# Fitting a minibinder to a DjlA domain protein

A proline set within a helical stretch marks this site on the target, a bacterial co-chaperone DjlA N-terminal domain-containing protein. Around it lie nonpolar side chains, bordered by arginines and a lysine.

Target sequence: MFGRFRKSAAPREPTGGERLEAAVRNALPDADTETIHVVTAMAGLLAAVAYADRTFSDAELARVRQELGRIHGMTSAGLDAICSVLEQHLVEFSTLEIPRCCRTLLDLADRELRVEILEALVALGAADGSLSTPETNVLRLVTKSLGLSQQDYNEAQRHYRERIAAIPKND

Starting 63-residue minibinder: SEEEIIEIALKELKKQGINYTKEDVMLLPEYKEGMYVLPFPDDFYMLTIKDGEPSIEKLEYDQ

Backbone model:
């Protein structure tokens, strides 16, 4: 029912998840299917955190690009396409897609990678100096859904604070 | 309002014998046309409000 079943005889619109996977696959043509699914899930969760406060600013977009840009083989054109899909489907990624993204990561990513993804999500959520209640709620949900502990979450926040202390402030 | 939606979901789950509080769920935006995804500690649910009539169902993502 949720985006995969047509409600009319006309060709159905692809879901945001389907469009995101296609964009990731096009951006990483040599990656295997597991890598495509992991990157897709990571991108979806970045959008979920960015939209937790019901806005998606240029600063949040830039940080999403920064985190996804660390993926081996990722190009600027690939990031443009991925971010365009995220922007067009923010509601879907911040609601329906969260459980799917978390399940994908639980199934396909080892614990160390899930921790790295959590750290990236914390970095995004804390980008404006502190975590809001909506951002904290999403991050706690995701932590639990990724099979990670409160200690893992606390460590991710600590690592972010250490990184931000070493980075000069931008004007 | 989002708080009203959460209260409706909690009431519908209580009818099914599932007792949560508002602290068990995060606030998410409307998915579409009176449809809300509500992550709870054990399961994710879709609340659908059609013509003022709520219903809630557990989300199944596999298959």
């Amino acid at each position: 029912m949720f985006g995969r079943f047509r409600k009319s005889a006309a060709p159905r619109e692809p879901t945001g998840g389907e469009r995101l996977e296609a964009a990731v696959r096009n951006a990483l043509p040599d990656a295997d299917t597991e890598t495509i699914h992991v990157v897709t899930a990571m991108a979806g969760l970045l959008a979920a955190v960015a939209y937790a406060d019901r806005t998606f600013s240029d600063a949040e977009l830039a940080r999403v690009r920064q985190e996804l840009g660390r993926i081996h083989g990722m190009t600027s054109a690939g990031l443009d396409a991925i971010c365009s899909v995220l922007e067009q489907h923010l509601v879907e990624f911040s609601t329906l897609e969260i459980p799917r993204c978390c399940r994908t990561l639980l199934d396909l990513a080892d614990r160390e990678l899930r921790v790295e993804i959590l750290e990236a999500l914390v970095a995004l959520g804390a980008a404006d100096g502190s975590l809001s209640t909506p951002e904290t709620n999403v991050l706690r949900l995701v932590t639990k859904s990724l099979g990670l502990s409160q200690q893992d979450y606390n460590e991710a926040q600590r690592h972010y604070r250490e990184r931000i202390a070493a980075i000069p402030k931008n004007d | 309002s989002e708080e009203e939606i959460i209260e409706i979901a909690l009431k519908e789950l209580k009818k099914q014998g599932i007792n949560y509080t508002k602290e068990d769920v995060m606030l998410l935006p409307e998915y579409k046309e009176g449809m809300y995804v509500l992550p709870f500690p054990d399961d994710f649910y879709m609340l659908t409000i059609k013509d003022g009539e709520p219903s809630i169902e557990k989300l199944e993502y596999d298959q």

Every structure and every effect on binding here is computed, not measured. Each mutant is built on the best design so far and compared with it, and all swaps are in the binder.

## The binder's sheet against the target's helices

At the start, the binder's first strand sets M26 against target N137 and L141, L28 against target I98, and Y31 against target L96. On the second strand, V37 meets target T95 and L96, and P39 meets target L141. Binder F44, on the third strand, and Y61, in the tail, both rest on the proline, target P99.

The first mutant, P39R with F44M, makes for a worse predicted binder. It replaces the rings that touch target L141 and P99, and cannot be placed reliably on the target. Arginine's charge may be a poor match for a leucine surface.

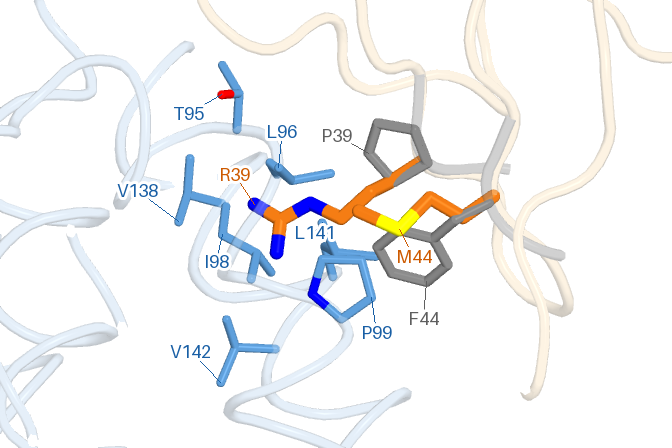
P39R and F44M are laid onto the earlier pose near target P99 and L141, with old side chains gray, new ones orange and target residues blue. The close-ups each come from a single predicted structure, whose polar contacts are dashed; the text counts only contacts that most of the models share.

With L28S, P29V and E57R, predicted affinity worsens. Serine removes the nonpolar bulk that meets target I98, while binder P29 only grazes the target and E57, on the fourth strand, has no lasting contact. The new pose is uncertain, and no one swap can be blamed.

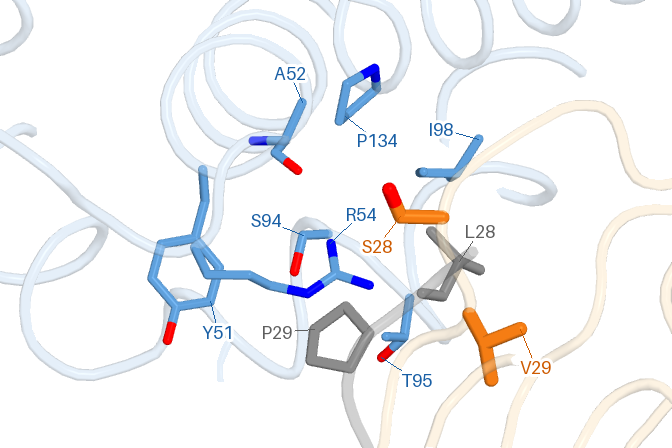
L28S and P29V are laid onto the earlier pose near target R54, S94, T95 and I98.

Modeling suggests that F44M alone leaves binding about the same. Whether methionine still reaches target P99 is unclear, as the pose is unreliable. The result does point to P39R as the likely liability in the first mutant.

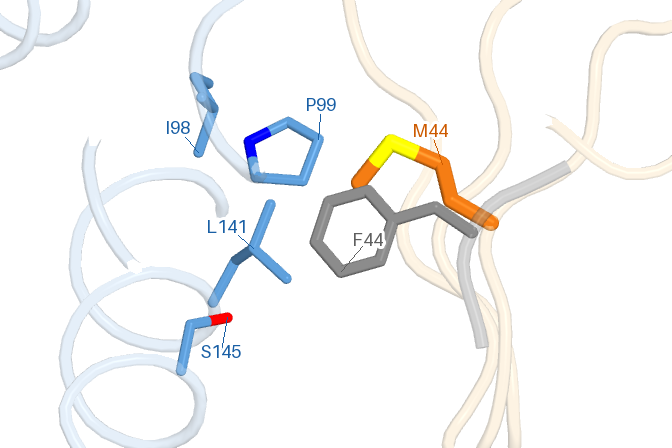
F44M is shown with target I98, P99 and L141.

In silico, E2Q, L28I and E30L should lower affinity. Binder E2, in the helix, makes no regular contact, and E30 just brushes target V91. Isoleucine branches closer to the backbone than leucine and might fit target I98 differently, but without a dependable pose that is a guess.

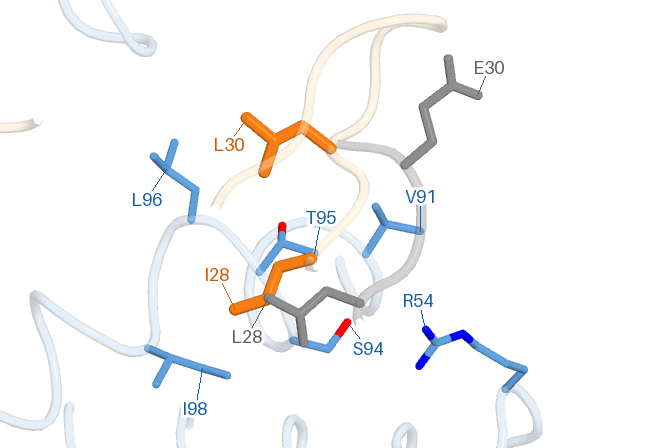
L28I and E30L are laid onto the earlier pose near target V91 and I98.

Together, V37Y, M46Q and E57D make for a worse predicted binder. A large ring replaces the compact valine on target T95 and L96, and a polar amide replaces the third-strand methionine that skims target L96. Crowding is one possibility, though the mutant's placement is unresolved. The starting design remains the best so far.

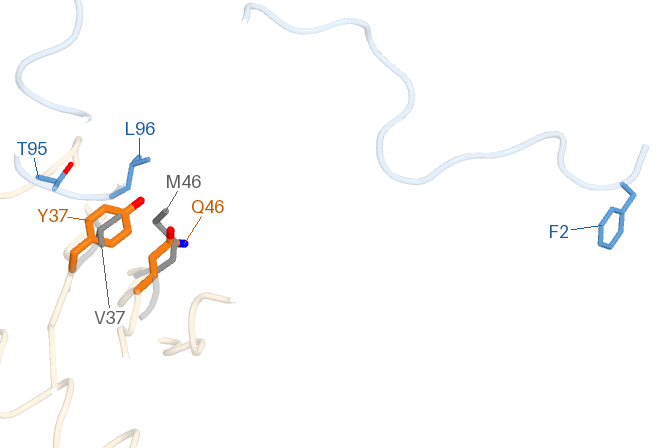
V37Y and M46Q are shown with target F2, T95 and L96.

Next comes F44S, and predicted affinity improves. Serine touches target P99 as phenylalanine does, so the contacts do not explain the gain. The swap is carried forward.

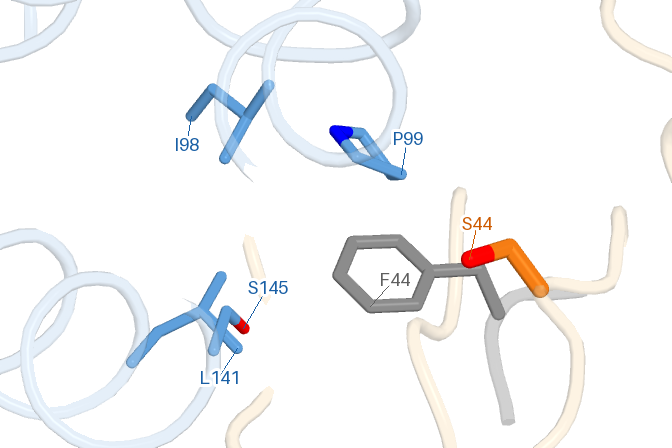
F44S is shown with target I98, P99 and L141.

The modeled complex suggests that P29A, P39Y and S44Y tighten binding. Binder Y39 keeps the contact with target L141, extends to target P99 and hydrogen-bonds to the backbone of target T95. Binder Y44 stays on target P99, while A29 only grazes target R54, which the proline leans on in the preceding design.

The pose also shifts. Binder M26 trades target N137 and R140 for K144, binder L27 picks up target N137 and V138, and binder L28 leaves target I98. A ring bridging the target's proline and leucine is a plausible source of the gain, but the swaps are not separated. All three are kept.

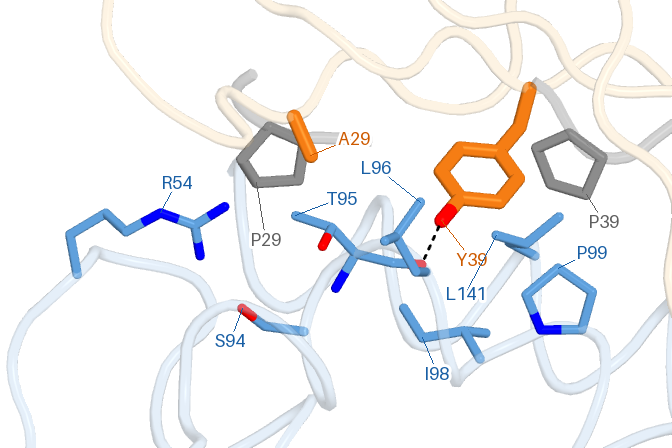
P39Y and P29A are shown with target R54, T95, P99 and L141.

## The tail and the target's arginines

In silico, Q63M should not appreciably alter affinity. The terminal glutamine has no steady partner, whereas methionine lies against target R103. An added contact need not be a useful one, perhaps because a chain end moves so freely. Binder Q63 stays.

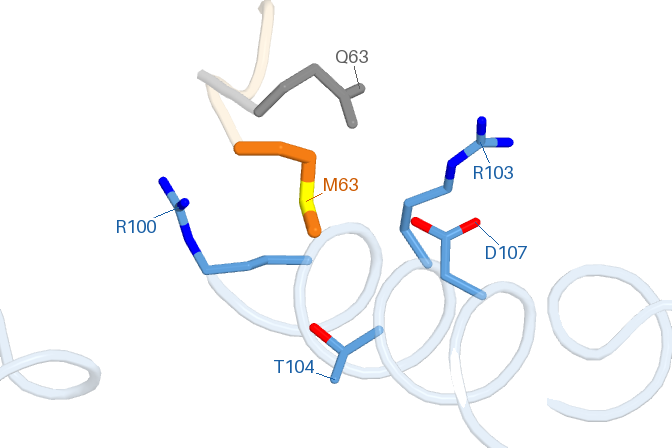
Q63M is shown with target R100, R103, T104 and D107.

Y61F makes for a better predicted binder. Removing the hydroxyl gives up a hydrogen bond to the backbone of target L96, but the ring keeps target P99 and R100 and adds R103. Binder V37 also gains contact with target T95. Arginine offers a hydrocarbon stem and a flat charged head, both of which can suit an aromatic ring, and here that packing seems to outweigh the lost bond. F61 joins the best design so far.

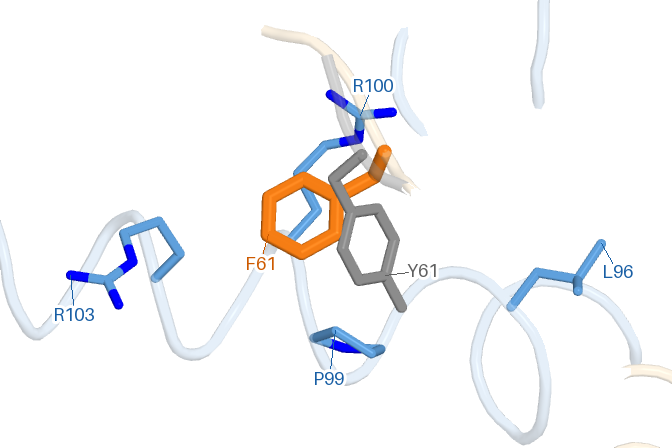
Y61F is shown with target L96, P99, R100 and R103.

## The first strand beside target V91 and L96

With E30Y, Y31F and Y44E, computed affinity worsens. Binder position 30 keeps its hydrogen bond to target R54, which uses the binder's backbone and so can survive a change of side chain. F31 retains target V91 and L96 and adds T95, and E44 still touches target P99, but binder F61 loses target R103. That loss, or a charge beside the nonpolar proline, could contribute; the cause is not isolated.

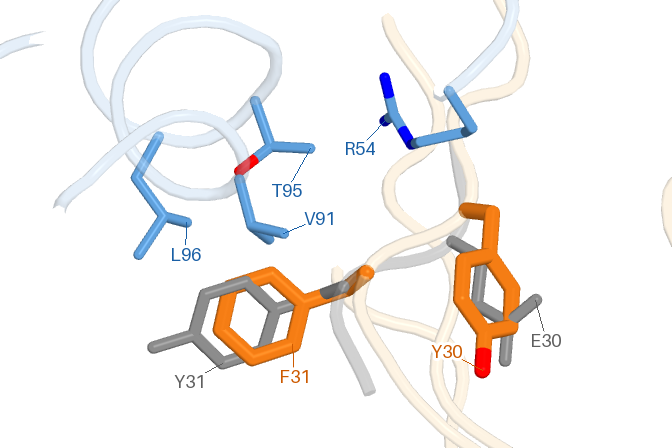
Y31F and E30Y are shown with target R54, V91, T95 and L96.

The model suggests that L28V leaves binding essentially unchanged. In the shifted pose, neither leucine nor valine engages the target consistently, which probably explains the tolerance. Binder V37 slips off target T95 at no evident cost, and the design keeps L28.

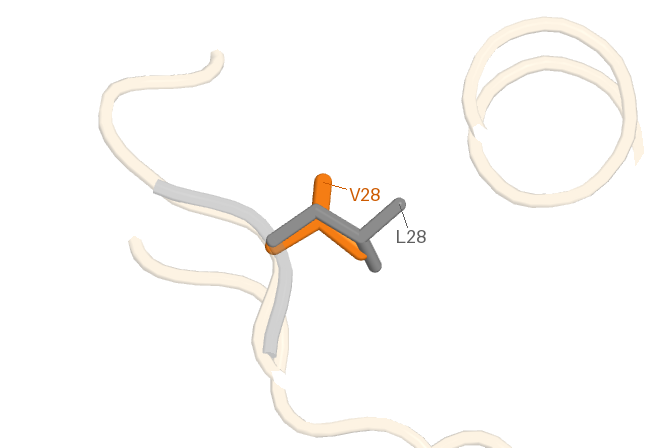
L28V is shown with no target residue close enough to be drawn.

In silico, Y31Q should lower affinity sharply. Tyrosine spans target V91 and L96, while glutamine reaches only L96. Elsewhere, binder V37 loses target T95, and binder F61 trades target R103 for L96. This lone swap suggests that a broad ring covers the nonpolar patch, and steadies the wider interface, in a way a flexible amide cannot. Y31 stays.

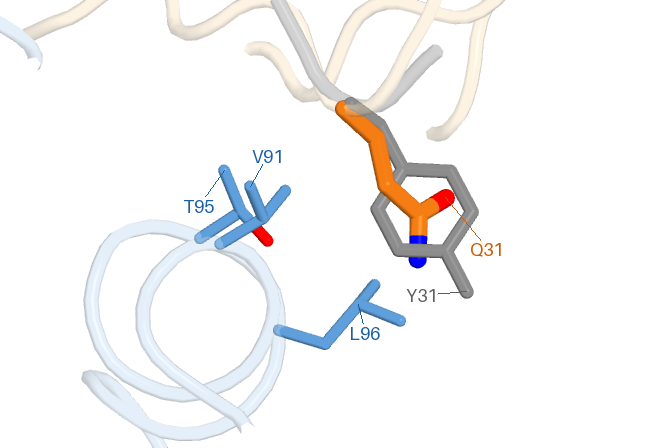
Y31Q is shown with target V91, T95 and L96.

## The surface around target I98 and L141

L27Y with Q63K makes for a better predicted binder. On the first strand, Y27 keeps leucine's contacts with target N137, V138 and L141, reaches across to target I98 and hydrogen-bonds to the backbone of target S94. Binder Q63 only brushes target R100, and K63 finds no stable partner. The longer reach of tyrosine is thus the likelier explanation, though it is not tested alone. Both swaps carry forward.

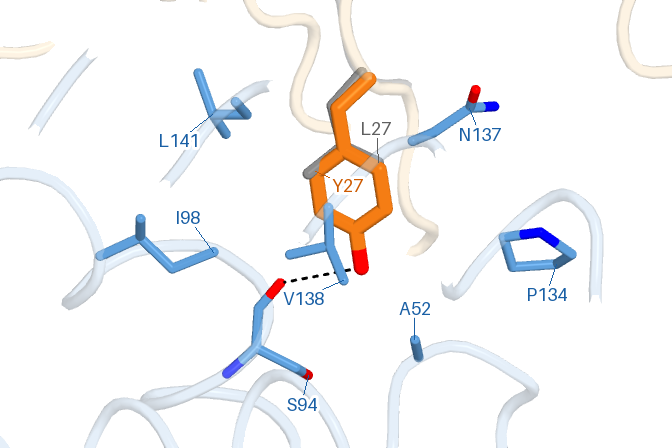
L27Y is shown with target S94, I98, N137, V138 and L141.

Next come V37T, Y39F and K63M, and predicted affinity improves. T37, similar in shape to valine, stays on target T95. F39 gives up the hydrogen bond to that residue's backbone but nestles against target T95 and I98 as well as P99 and L141. M63 settles on target R103, and binder Y27 loses its bond to target S94. Broader nonpolar packing may more than repay the lost hydrogen bonds, although the credit belongs to the group. All three swaps are kept.

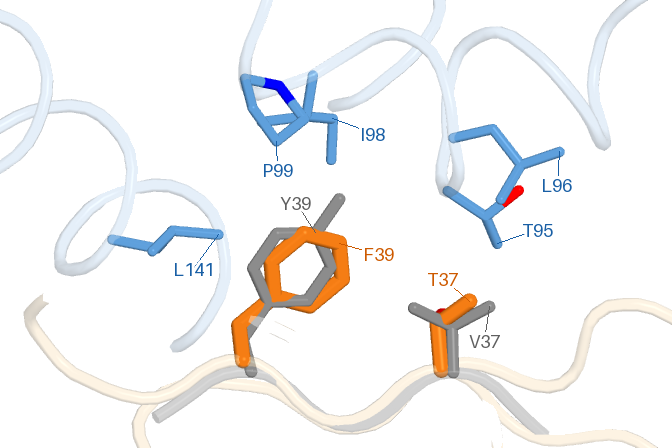
Y39F and V37T are shown with target T95, I98, P99 and L141.

Modeling suggests that M26D, T37N and M46A loosen binding greatly. Binder M26 lies along target L141 and K144, T37 sits on target T95, and M46 skims target L96; the mutant has no trustworthy pose. Aspartate might seem a natural partner for lysine, but it is short and cannot supply methionine's nonpolar surface. The other swaps may share the blame, and none is kept.

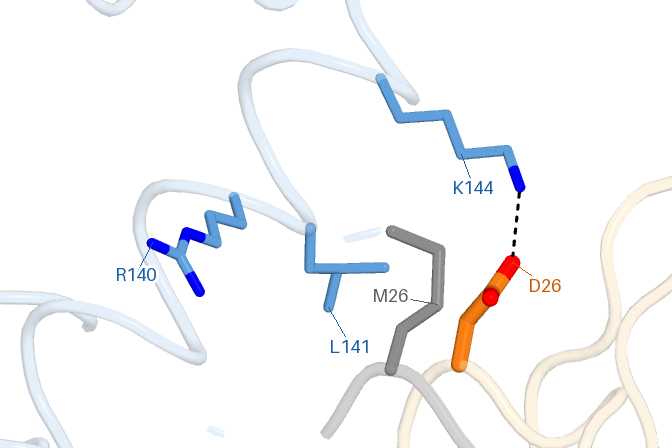
M26D is shown with target R140, L141 and K144.

In silico, Y27H with F61E should lower affinity. The smaller, more polar histidine holds target N137 and V138 but loses I98 and L141. E61 stays on target P99 and forms a salt bridge with target R103, at the expense of the ring's packing on the arginines. Binder D42 gains a salt bridge with target K144, while binder D62 loses its backbone hydrogen bond to target R100. The new charge pairs apparently do not make up for what is lost.

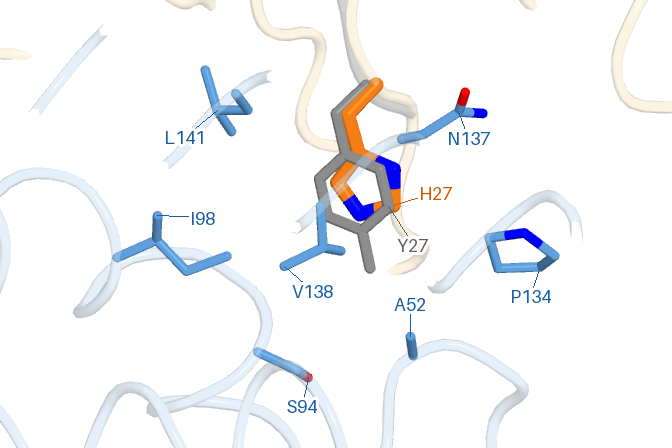
Y27H is shown with target I98, N137, V138 and L141.

M26L makes for a worse predicted binder. Leucine meets target L141 and K144 just as methionine does, but neighboring binder Y27 loses target I98. A branched side chain may seat this strand less well than slender, flexible methionine, which is retained.

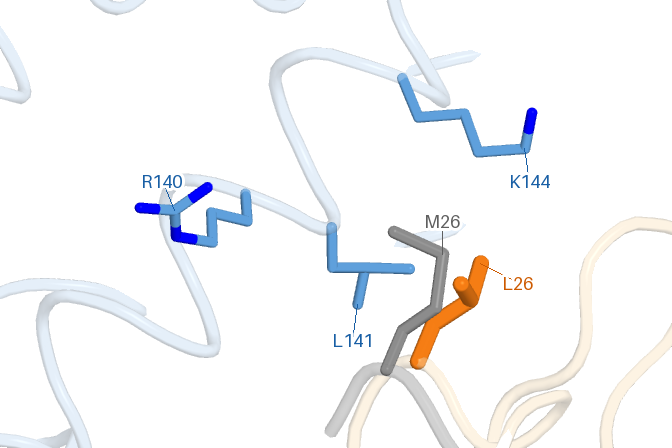
M26L is shown with target R140, L141 and K144.

## The interface as a whole

The best design overall carries L27Y, P29A, V37T, P39F, F44Y, Y61F and Q63M. It is predicted to bind far better than the start, and its interface is modeled with confidence.

Final sequence: SEEEIIEIALKELKKQGINYTKEDVMYLAEYKEGMYTLFFPDDYYMLTIKDGEPSIEKLEFDM

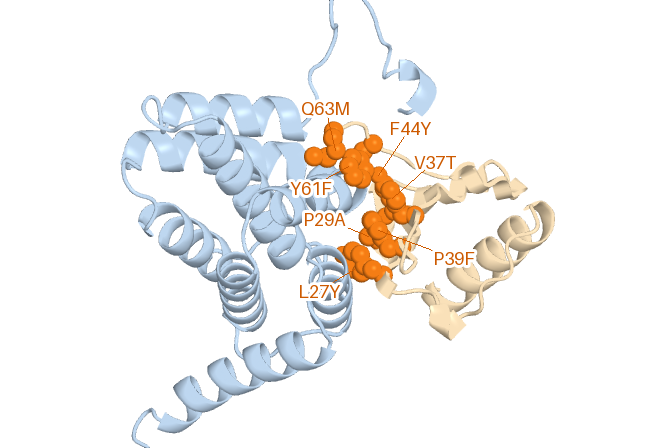
The final complex is shown with the target pale blue, the binder pale orange and the side chains that differ from the start as orange spheres.

The predictions favor aromatic rings across the target's nonpolar surface: binder Y27 on target I98, N137, V138 and L141; binder Y31 on target V91 and L96; binder F39 on target T95, I98, P99 and L141; and binder F61 on target P99, R100 and R103. They also favor methionine at binder position 26, beside target L141 and K144. Single swaps support the choices at 26, 31 and 61, while those at 27 and 39 rest on combined mutants.

At the edges, the backbones of binder E30 and D62 hydrogen-bond to target R54 and R100, and binder P41 and M63 touch target K144 and R103. Compact valine or threonine appears to suit binder position 37, while 44 follows no simple size rule, with both serine and tyrosine appearing in improved designs.

The predictions argue against glutamine at binder position 31, leucine at 26 and, less directly, histidine at 27 or a charge at 26, 39, 44 or 61. On this target, they tend to reward nonpolar coverage over an extra hydrogen bond or salt bridge.